The target is a flavin reductase from Micromonosporaceae.

Target sequence: MNALPSPGPAHVPSRPSWACAGCGAPWPCPAARTNLTGQYAERTVDLAVYLCMQLHDATGDLLRHHPDDLPGPAEFHARFVGWVRHRRQR

Starting nanobody, numbered sequentially along the chain: QVQLVQSGGGLVQAGGSLRLSCAASVRTFSRYYVGWYRQAPGKQRELVADISRSGSTNYADSGKGRFTISRDNAKNTVYLQMNRLKPEDTAVYYCHAMDQTDVDLYAWGQGTQVTVSS

In silico complex, binder last:
């Protein structure tokens, strides 16, 4: 029985590209979204604020590195924040 | 799914040159931000250069002035030209591509060893 490999890097952003350091997907990757949802639980407003801060940093990095090829603000907002479920129901 | 196949690399004397290639399996490759990363033993993987959809480029300080990234969208291929290679450029080089608007659209190439002997 082979031992499982050590865990790779955490699913955190790699700057300045904002690819996931663990898997290479655009951050927040699916694993990061799952981890953040668990970490914040029902504190969805706090999660949204954190993700807006990350969006701000990602926008700054992109402006410095590729100023002529920015994604639209709505697209970037959807990537970083738009997946957060606002489950204030029930 | 996007697959990236790398070619190039190998052993070269210091001062020499190599060109790395990264070819994609999809015709929509022009929508992708593409980067070259490298990882030396015992070090973290680091970005070397990237190229946007419009062709704008960015370079890490370690390769600035020596490395050139380019893309040929007709061939779905991105290149890294590495000139005046130094022993500290020895690493495994990986290409990476992602569509910044779709978390499912990304891939890594398989990696290629670059070894620069003194």
């Amino acid at each position: 029985m082979n031992a499982l490999p050590s865990p790779g890097p955490a699913h955190v952003p790699s700057r300045p590209s904002w690819a996931c350091a663990g898997c290479g997907a655009p951050w927040p990757c699916p694993a990061a979204r799952t981890n953040l949802t668990g970490q914040y639980a029902e504190r969805t407003v706090d999660l949204a604020v954190y993700l807006c801060m990350q969006l701000h940093d990602a926008t700054g990095d992109l402006l410095r590195h590729h100023p002529d090829d920015l994604p639209g603000p709505a697209e970037f907002h959807a990537r970083f924040v738009g997946w957060v479920r606002h489950r204030r129901q029930r | 799914q996007v697959q990236l196949v790398q070619s190039g690399g190998g052993l070269v004397q210091a001062g020499g040159s190599l060109r790395l290639s990264c070819a994609a399996s999809v015709r929509t490759f022009s929508r992708y931000y593409v980067g070259w990363y490298r990882q030396a033993p015992g070090k973290q993987r680091e970005l070397v250069a990237d190229i946007s959809r419009s062709g704008s480029t960015n370079y890490a300080d370690s390769g600035k002035g020596r490395f050139t990234i380019s893309r040929d969208n007709a061939k779905n291929t991105v290149y890294l030209q590495m000139n005046r290679l130094k022993p500290e450029d020895t690493a495994v080089y990986y290409c990476h591509a992602m569509d910044q608007t779709d978390v499912d659209l990304y891939a890594w190439g398989q990696g290629t060893q670059v070894t620069v002997s003194s």

Every structure and binding outcome we discuss is a computed prediction, not a measurement.

## Trial 1: M98N/T101N

We begin in the binder's CDR3 loop with M98N/T101N. M98 rests against target A19 and P26, and T101 against target E75. The predicted effect is strongly negative, so the starting design remains our parent, the design we build on. N101 still meets E75, but N98 loses A19. A short polar amide probably suits that nonpolar patch less than methionine does, though either substitution could contribute.

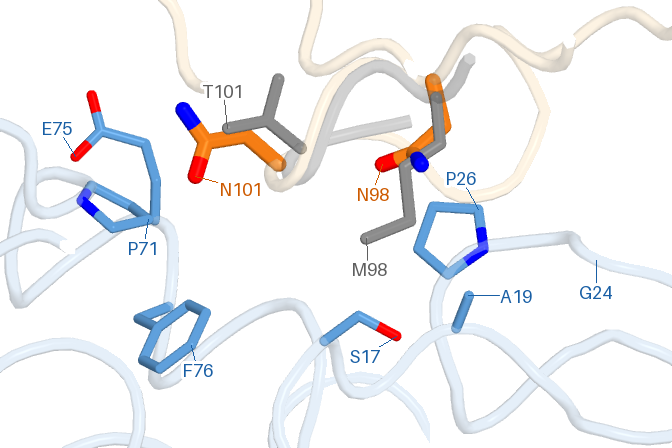
M98N/T101N near target A19, P26 and E75, with old side chains gray, new ones orange and target residues blue. Dashes in these pictures mark polar contacts in a single prediction; only those that persist from model to model count as bonds in the text.

## Trial 2: S52N/N58Y

Now to CDR2 and S52N/N58Y. Binder S52 touches target H66 and hydrogen-bonds to D69, while N58 bonds to target H65. The modelled interface improves, and this becomes the parent. N52 bonds to target H66 and D68, and binder S56 switches from H66 to D68. Y58 gives up its hydrogen bond but lies against both H65 and P16 of the target. The gain may come from the amide's reach, the broad ring, or both.

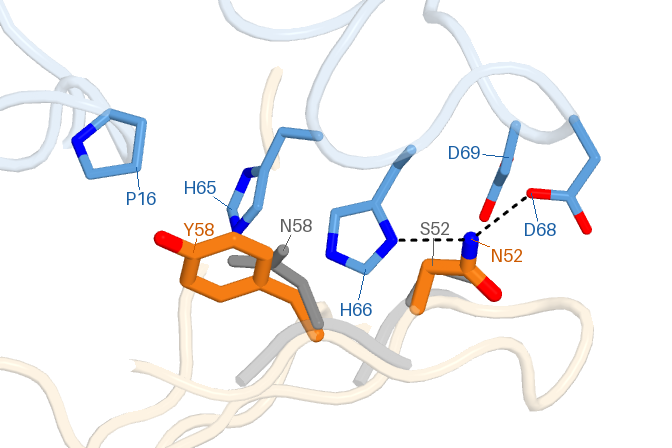
S52N/N58Y beside target P16, H65, H66, D68 and D69.

## Trial 3: D50N/S54T

Binder D50 hydrogen-bonds to target H65 and H66, and S54 only grazes target D68 and D69. D50N/S54T is favored by the calculation, so we carry both substitutions forward. N50 keeps the H66 bond, while T54 bonds to D68 and settles against D69. Plausibly, threonine's methyl adds packing, and removing a negative charge eases the approach to an acidic loop.

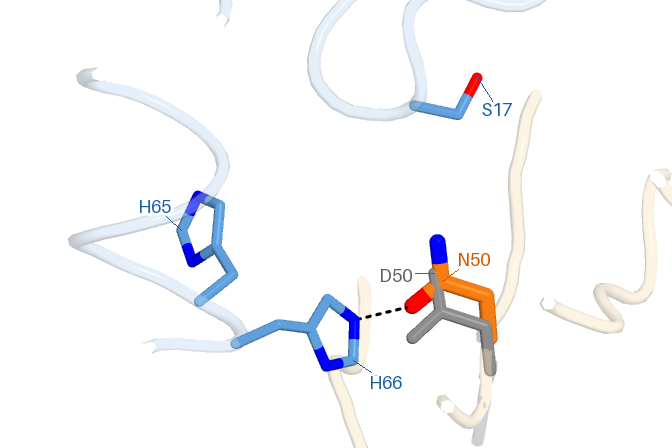
D50N with target S17, H65 and H66.

## Trial 4: T54S/Q100L

Next is T54S/Q100L. T54 engages target D68 and D69; Q100 touches target P71 and bonds to R79 through both side chain and backbone. The pair is predicted to be highly damaging, and the parent stays. S54 loses the D69 packing, and neighboring bonds from binder Y33 to D69 and S56 to D68 disappear. L100 reaches target L62 but holds R79 by its backbone alone. A looser grip on the aspartates may be the cost, although this trial cannot separate the substitutions.

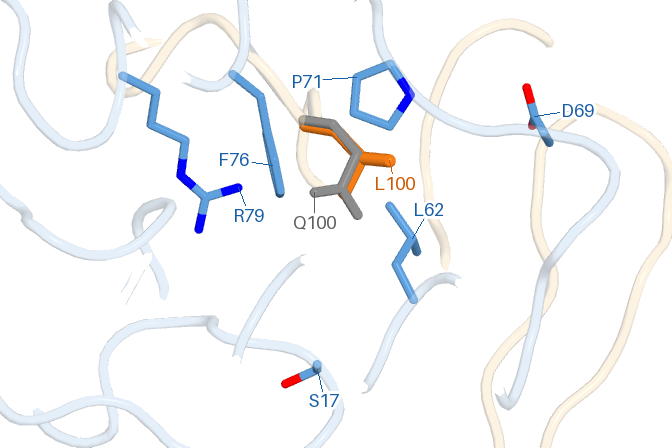
Q100L among target L62, P71, F76 and R79.

## Trial 5: Y58R/V103F

Consider Y58R/V103F, where Y58 covers target P16 and H65, and V103 sits against target P26 and C29. The calculation strongly disfavors it. No reliable placement of the binder emerges, so we have no new contacts to read. Losing the ring at 58 or crowding position 103 are only possibilities.

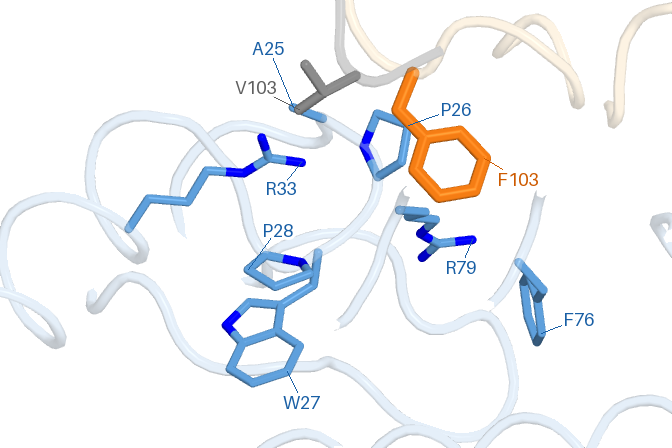
V103F laid onto the parent's pose, near target P26, P28 and R33.

## Trial 6: Y33K/T54S

Y33K/T54S brings in CDR1. Y33 contacts target L62, H66 and D69, bonding to both backbone and side chain of D69, and T54 bonds to target D68. Here the modelled interface deteriorates sharply. K33 merely brushes target S17 and H66, S54 loses D68, and binder N52 trades its H66 and D68 bonds for D69. Even near acidic residues, a positive charge seems a poor replacement for tyrosine's ring and hydroxyl, though T54S may share the blame.

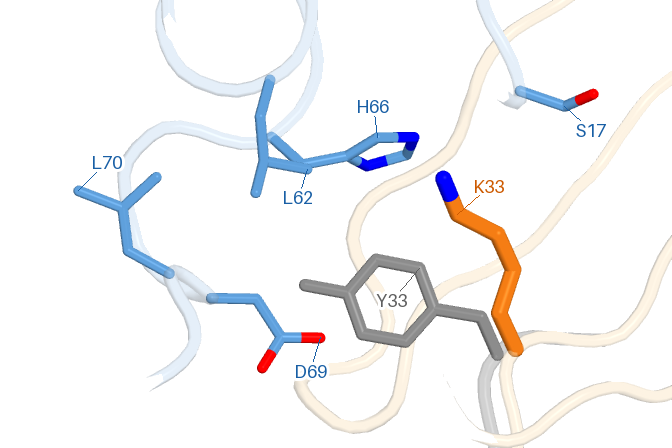
Y33K near target S17, L62, H66 and D69.

## Trial 7: N50D/R53Y

Binder N50 bonds to target H66, and R53 holds target D69 with a salt bridge and a backbone hydrogen bond. For N50D/R53Y, the predicted effect is large and negative. D50 keeps H66, but Y53 only skims target L70, and binder Y33 also lets go of D69. Removing a positive charge while adding a negative one probably works against this acidic loop.

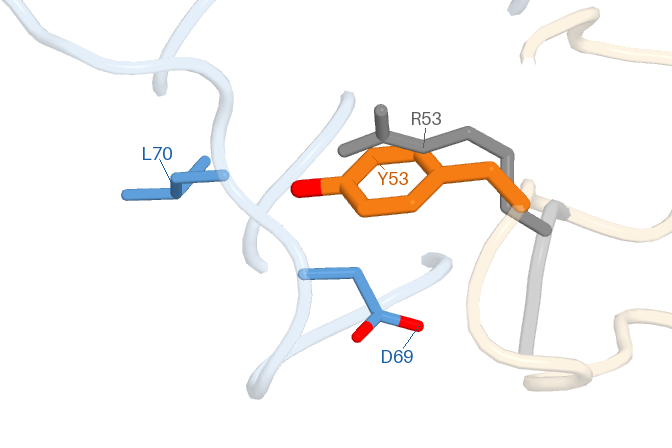
R53Y beside target D69 and L70.

## Trial 8: R53K/Y58H

What about R53K/Y58H? R53 pairs with target D69, and Y58 leans on target P16 and H65. This is strongly disfavored by the calculation. H58 retains both partners and adds a bond to H65. K53 touches D69 without the salt bridge or backbone bond, and binder Y33 again loses D69. I would infer that arginine's length and forked tip matter, beyond its charge.

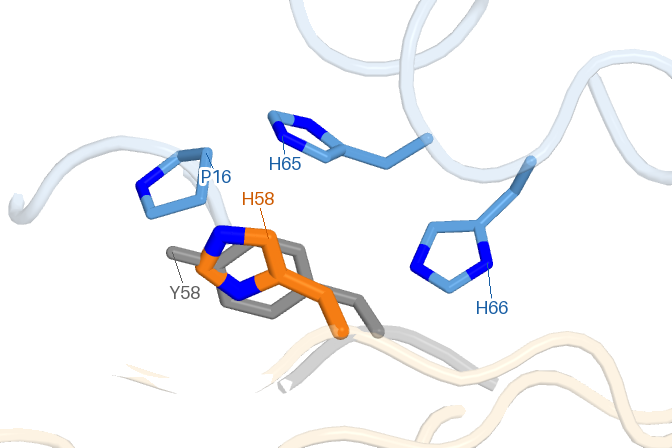
Y58H with target P16, H65 and H66.

## Trial 9: D99V/Q100L

Back in CDR3, we have D99V/Q100L. D99 hardly reaches target P26, while Q100 contacts target P71 and R79. The change is predicted to be advantageous and gives us a new parent. V99 stays peripheral. L100 drops the side-chain bond to R79, keeps the backbone bond, and spans target L62 and P71, a natural setting for leucine. Losing the charge at 99 may also help. Since Q100L appears in trial 4 too, suspicion there shifts toward T54S.

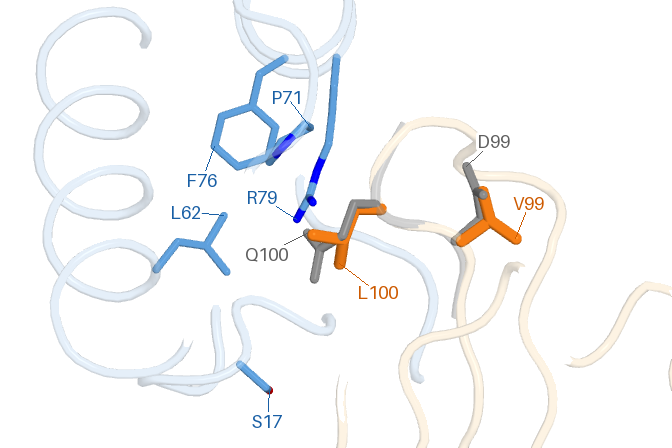
D99V/Q100L near target L62, P71, F76 and R79.

## Trial 10: R53F/Y106N

R53F/Y106N replaces the arginine paired with target D69 and the tyrosine lying along target G24, A25 and P26. The predicted effect is severely negative, and we keep the parent. The complex is too uncertain for contacts to explain this. Chemically, phenylalanine cannot form a salt bridge, and asparagine offers much less surface than tyrosine.

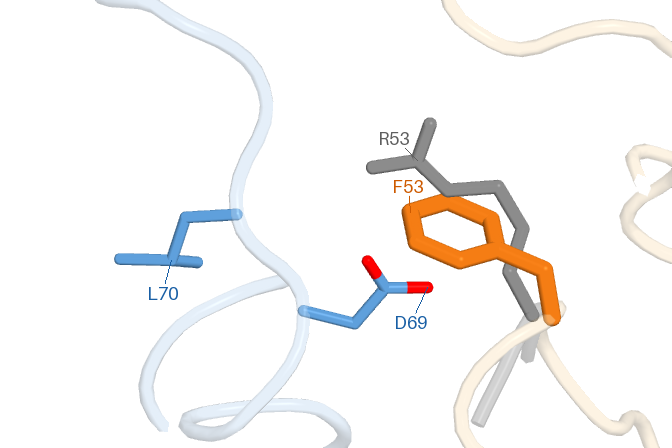
R53F superimposed on the parent's pose, beside target D69 and L70.

## Trial 11: T57D/Y58S

Binder T57 sits at the fringe of target H65 and H66, while Y58 covers target P16 and H65. With T57D/Y58S, the modelled interface deteriorates. D57 makes no consistent contact, and S58 bonds to H65 but leaves P16. A hydrogen bond apparently does not repay the lost ring packing, though the added negative charge could also hurt.

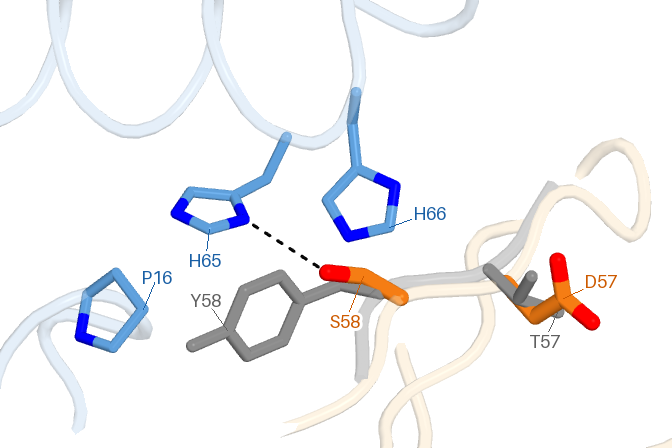
T57D/Y58S near target P16, H65 and H66.

## Trial 12: T54R/Y58H

Now take T54R/Y58H, with T54 on target D68 and D69 and Y58 on target P16 and H65. The pair is predicted to be tolerated, with no clear gain, so the parent stands. R54 lies against both aspartates and bonds to the D68 backbone; H58 keeps only H65. Position 54 evidently has room for a longer side chain, and histidine's acceptance here points toward R53K as the trouble in trial 8.

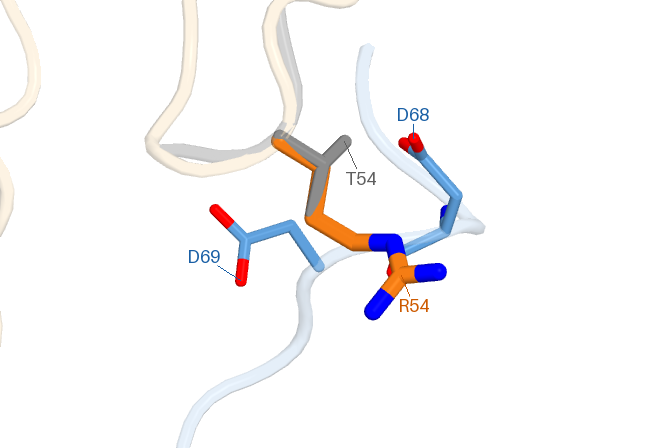
T54R alongside target D68 and D69.

## Trial 13: N50D/N52S

N50D/N52S restores two starting residues. Both asparagines bond to target H66, and N52 also bonds to target D68. The calculation disfavors the reversal. D50 adds target H65 and S52 bonds to target D69, but binder positions 52, 54 and 56 all lose their D68 bonds. That suggests the asparagines help organize CDR2 around D68.

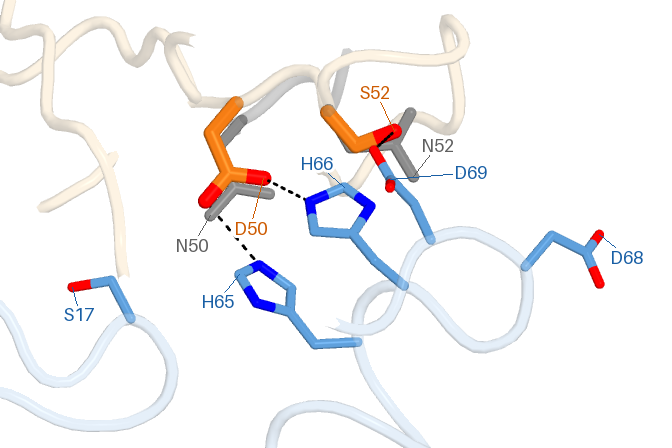
N50D/N52S with target H65, H66, D68 and D69.

## Trial 14: N52R/S56N

We stay here for N52R/S56N. Both old residues bond to target D68, and N52 also engages target H66 and D69. These substitutions are predicted to be very damaging. R52 reaches the backbone of target L62, N56 rests on H66, and neither bonds to D68. Binder Y33 loses its H66 packing and its D69 bonds. Arginine may simply be too long for this spot.

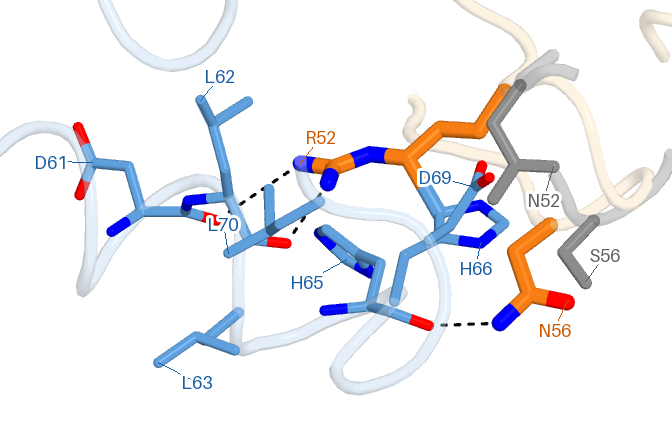
N52R/S56N among target L62, H65, H66 and D69.

## Trial 15: Y58N/V103Y

In the parent, Y58 meets target P16 and H65, and V103 meets target P26 and R33. Under Y58N/V103Y, the modelled interface deteriorates greatly. N58 bonds to H65 but loses P16. Y103 shifts from P26 to target P30, keeping R33, and binder Y106 loses P26 too. As in trial 5, a ring at 103 may be too bulky, but both trials also remove Y58.

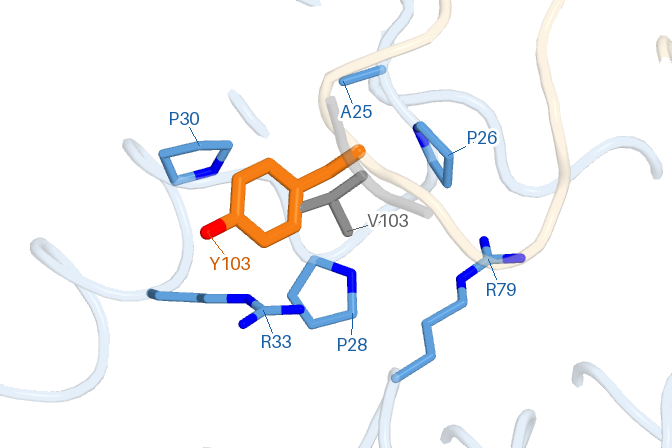
V103Y near target P26, P30 and R33.

## Trial 16: S56N/M98Y

S56N/M98Y alters a serine bonded to target D68 and a methionine nestled against target S17, A19 and P26. The variant is heavily disfavored by the calculation. N56 preserves the D68 bond, while Y98 bonds to the S17 backbone and keeps P26 but loses A19. That loss echoes trial 1, hinting that flexible methionine fits this patch better than either replacement.

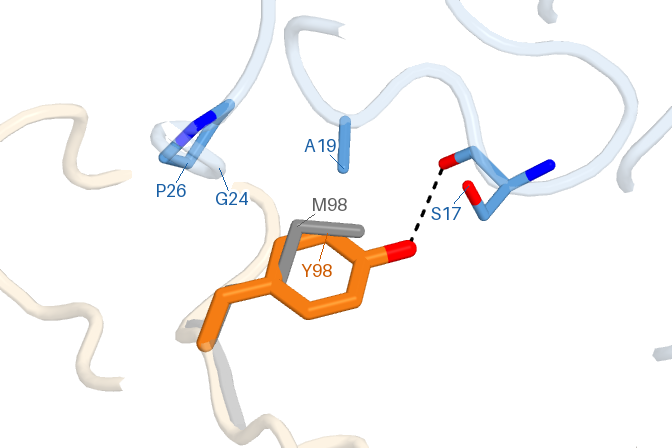
M98Y with target S17, A19, G24 and P26.

## Trial 17: S56P/Y58F

Binder S56 bonds to target D68, and Y58 lies on target P16 and H65. S56P/Y58F has a strongly negative predicted effect. F58 keeps both contacts, but P56 scarcely meets the target, and binder T54 slips off target D69. Proline, which lacks a hydroxyl and constrains the backbone, is the likelier cause, though we cannot rule out a role for tyrosine's hydroxyl.

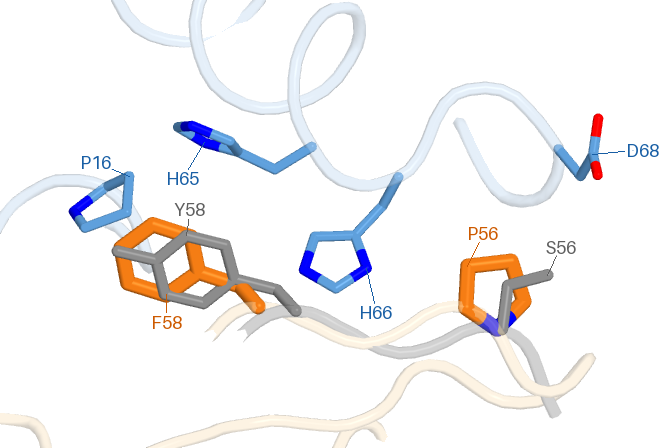
S56P/Y58F beside target P16, H65, H66 and D68.

## What the target wants

Our best design is the parent from trial 9, carrying D50N/S52N/S54T/N58Y/D99V/Q100L. The calculation strongly favors it over the start and models its interface with confidence.

Final sequence: QVQLVQSGGGLVQAGGSLRLSCAASVRTFSRYYVGWYRQAPGKQRELVANINRTGSTYYADSGKGRFTISRDNAKNTVYLQMNRLKPEDTAVYYCHAMVLTDVDLYAWGQGTQVTVSS

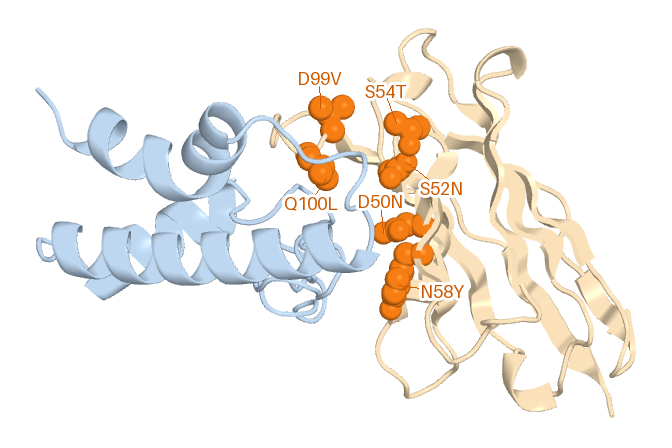
The whole final complex, with the target pale blue, the binder pale orange and side chains that differ from the start as orange spheres.

So what should you take away? Substitutions come in pairs throughout, so each residue's role is an inference. Around target H66, D68 and D69, the predictions favor a polar network: binder tyrosine at 33, arginine at 53, neutral amides at 50 and 52, and hydroxyls from T54 and S56. Against target P16 and H65, they favor a ring at binder position 58, preferably tyrosine, although histidine is tolerated alongside arginine at 54.

In CDR3, they favor nonpolar side chains of fitting size: M98 on target A19 and P26, L100 on target L62 and P71, compact V103 by target P26, and the ring of Y106 along target G24 to P26. Binder Y37, R45, L47, H96 and W108 also make contact but remain untested.

The predictions argue against replacing binder Y33 or R53, even with lysine, and against arginine at 52, serine at 54, proline at 56, added negative charge in CDR2, or rings at 98 and 103. Above all, they favor keeping the grip on the target's aspartates while covering its prolines.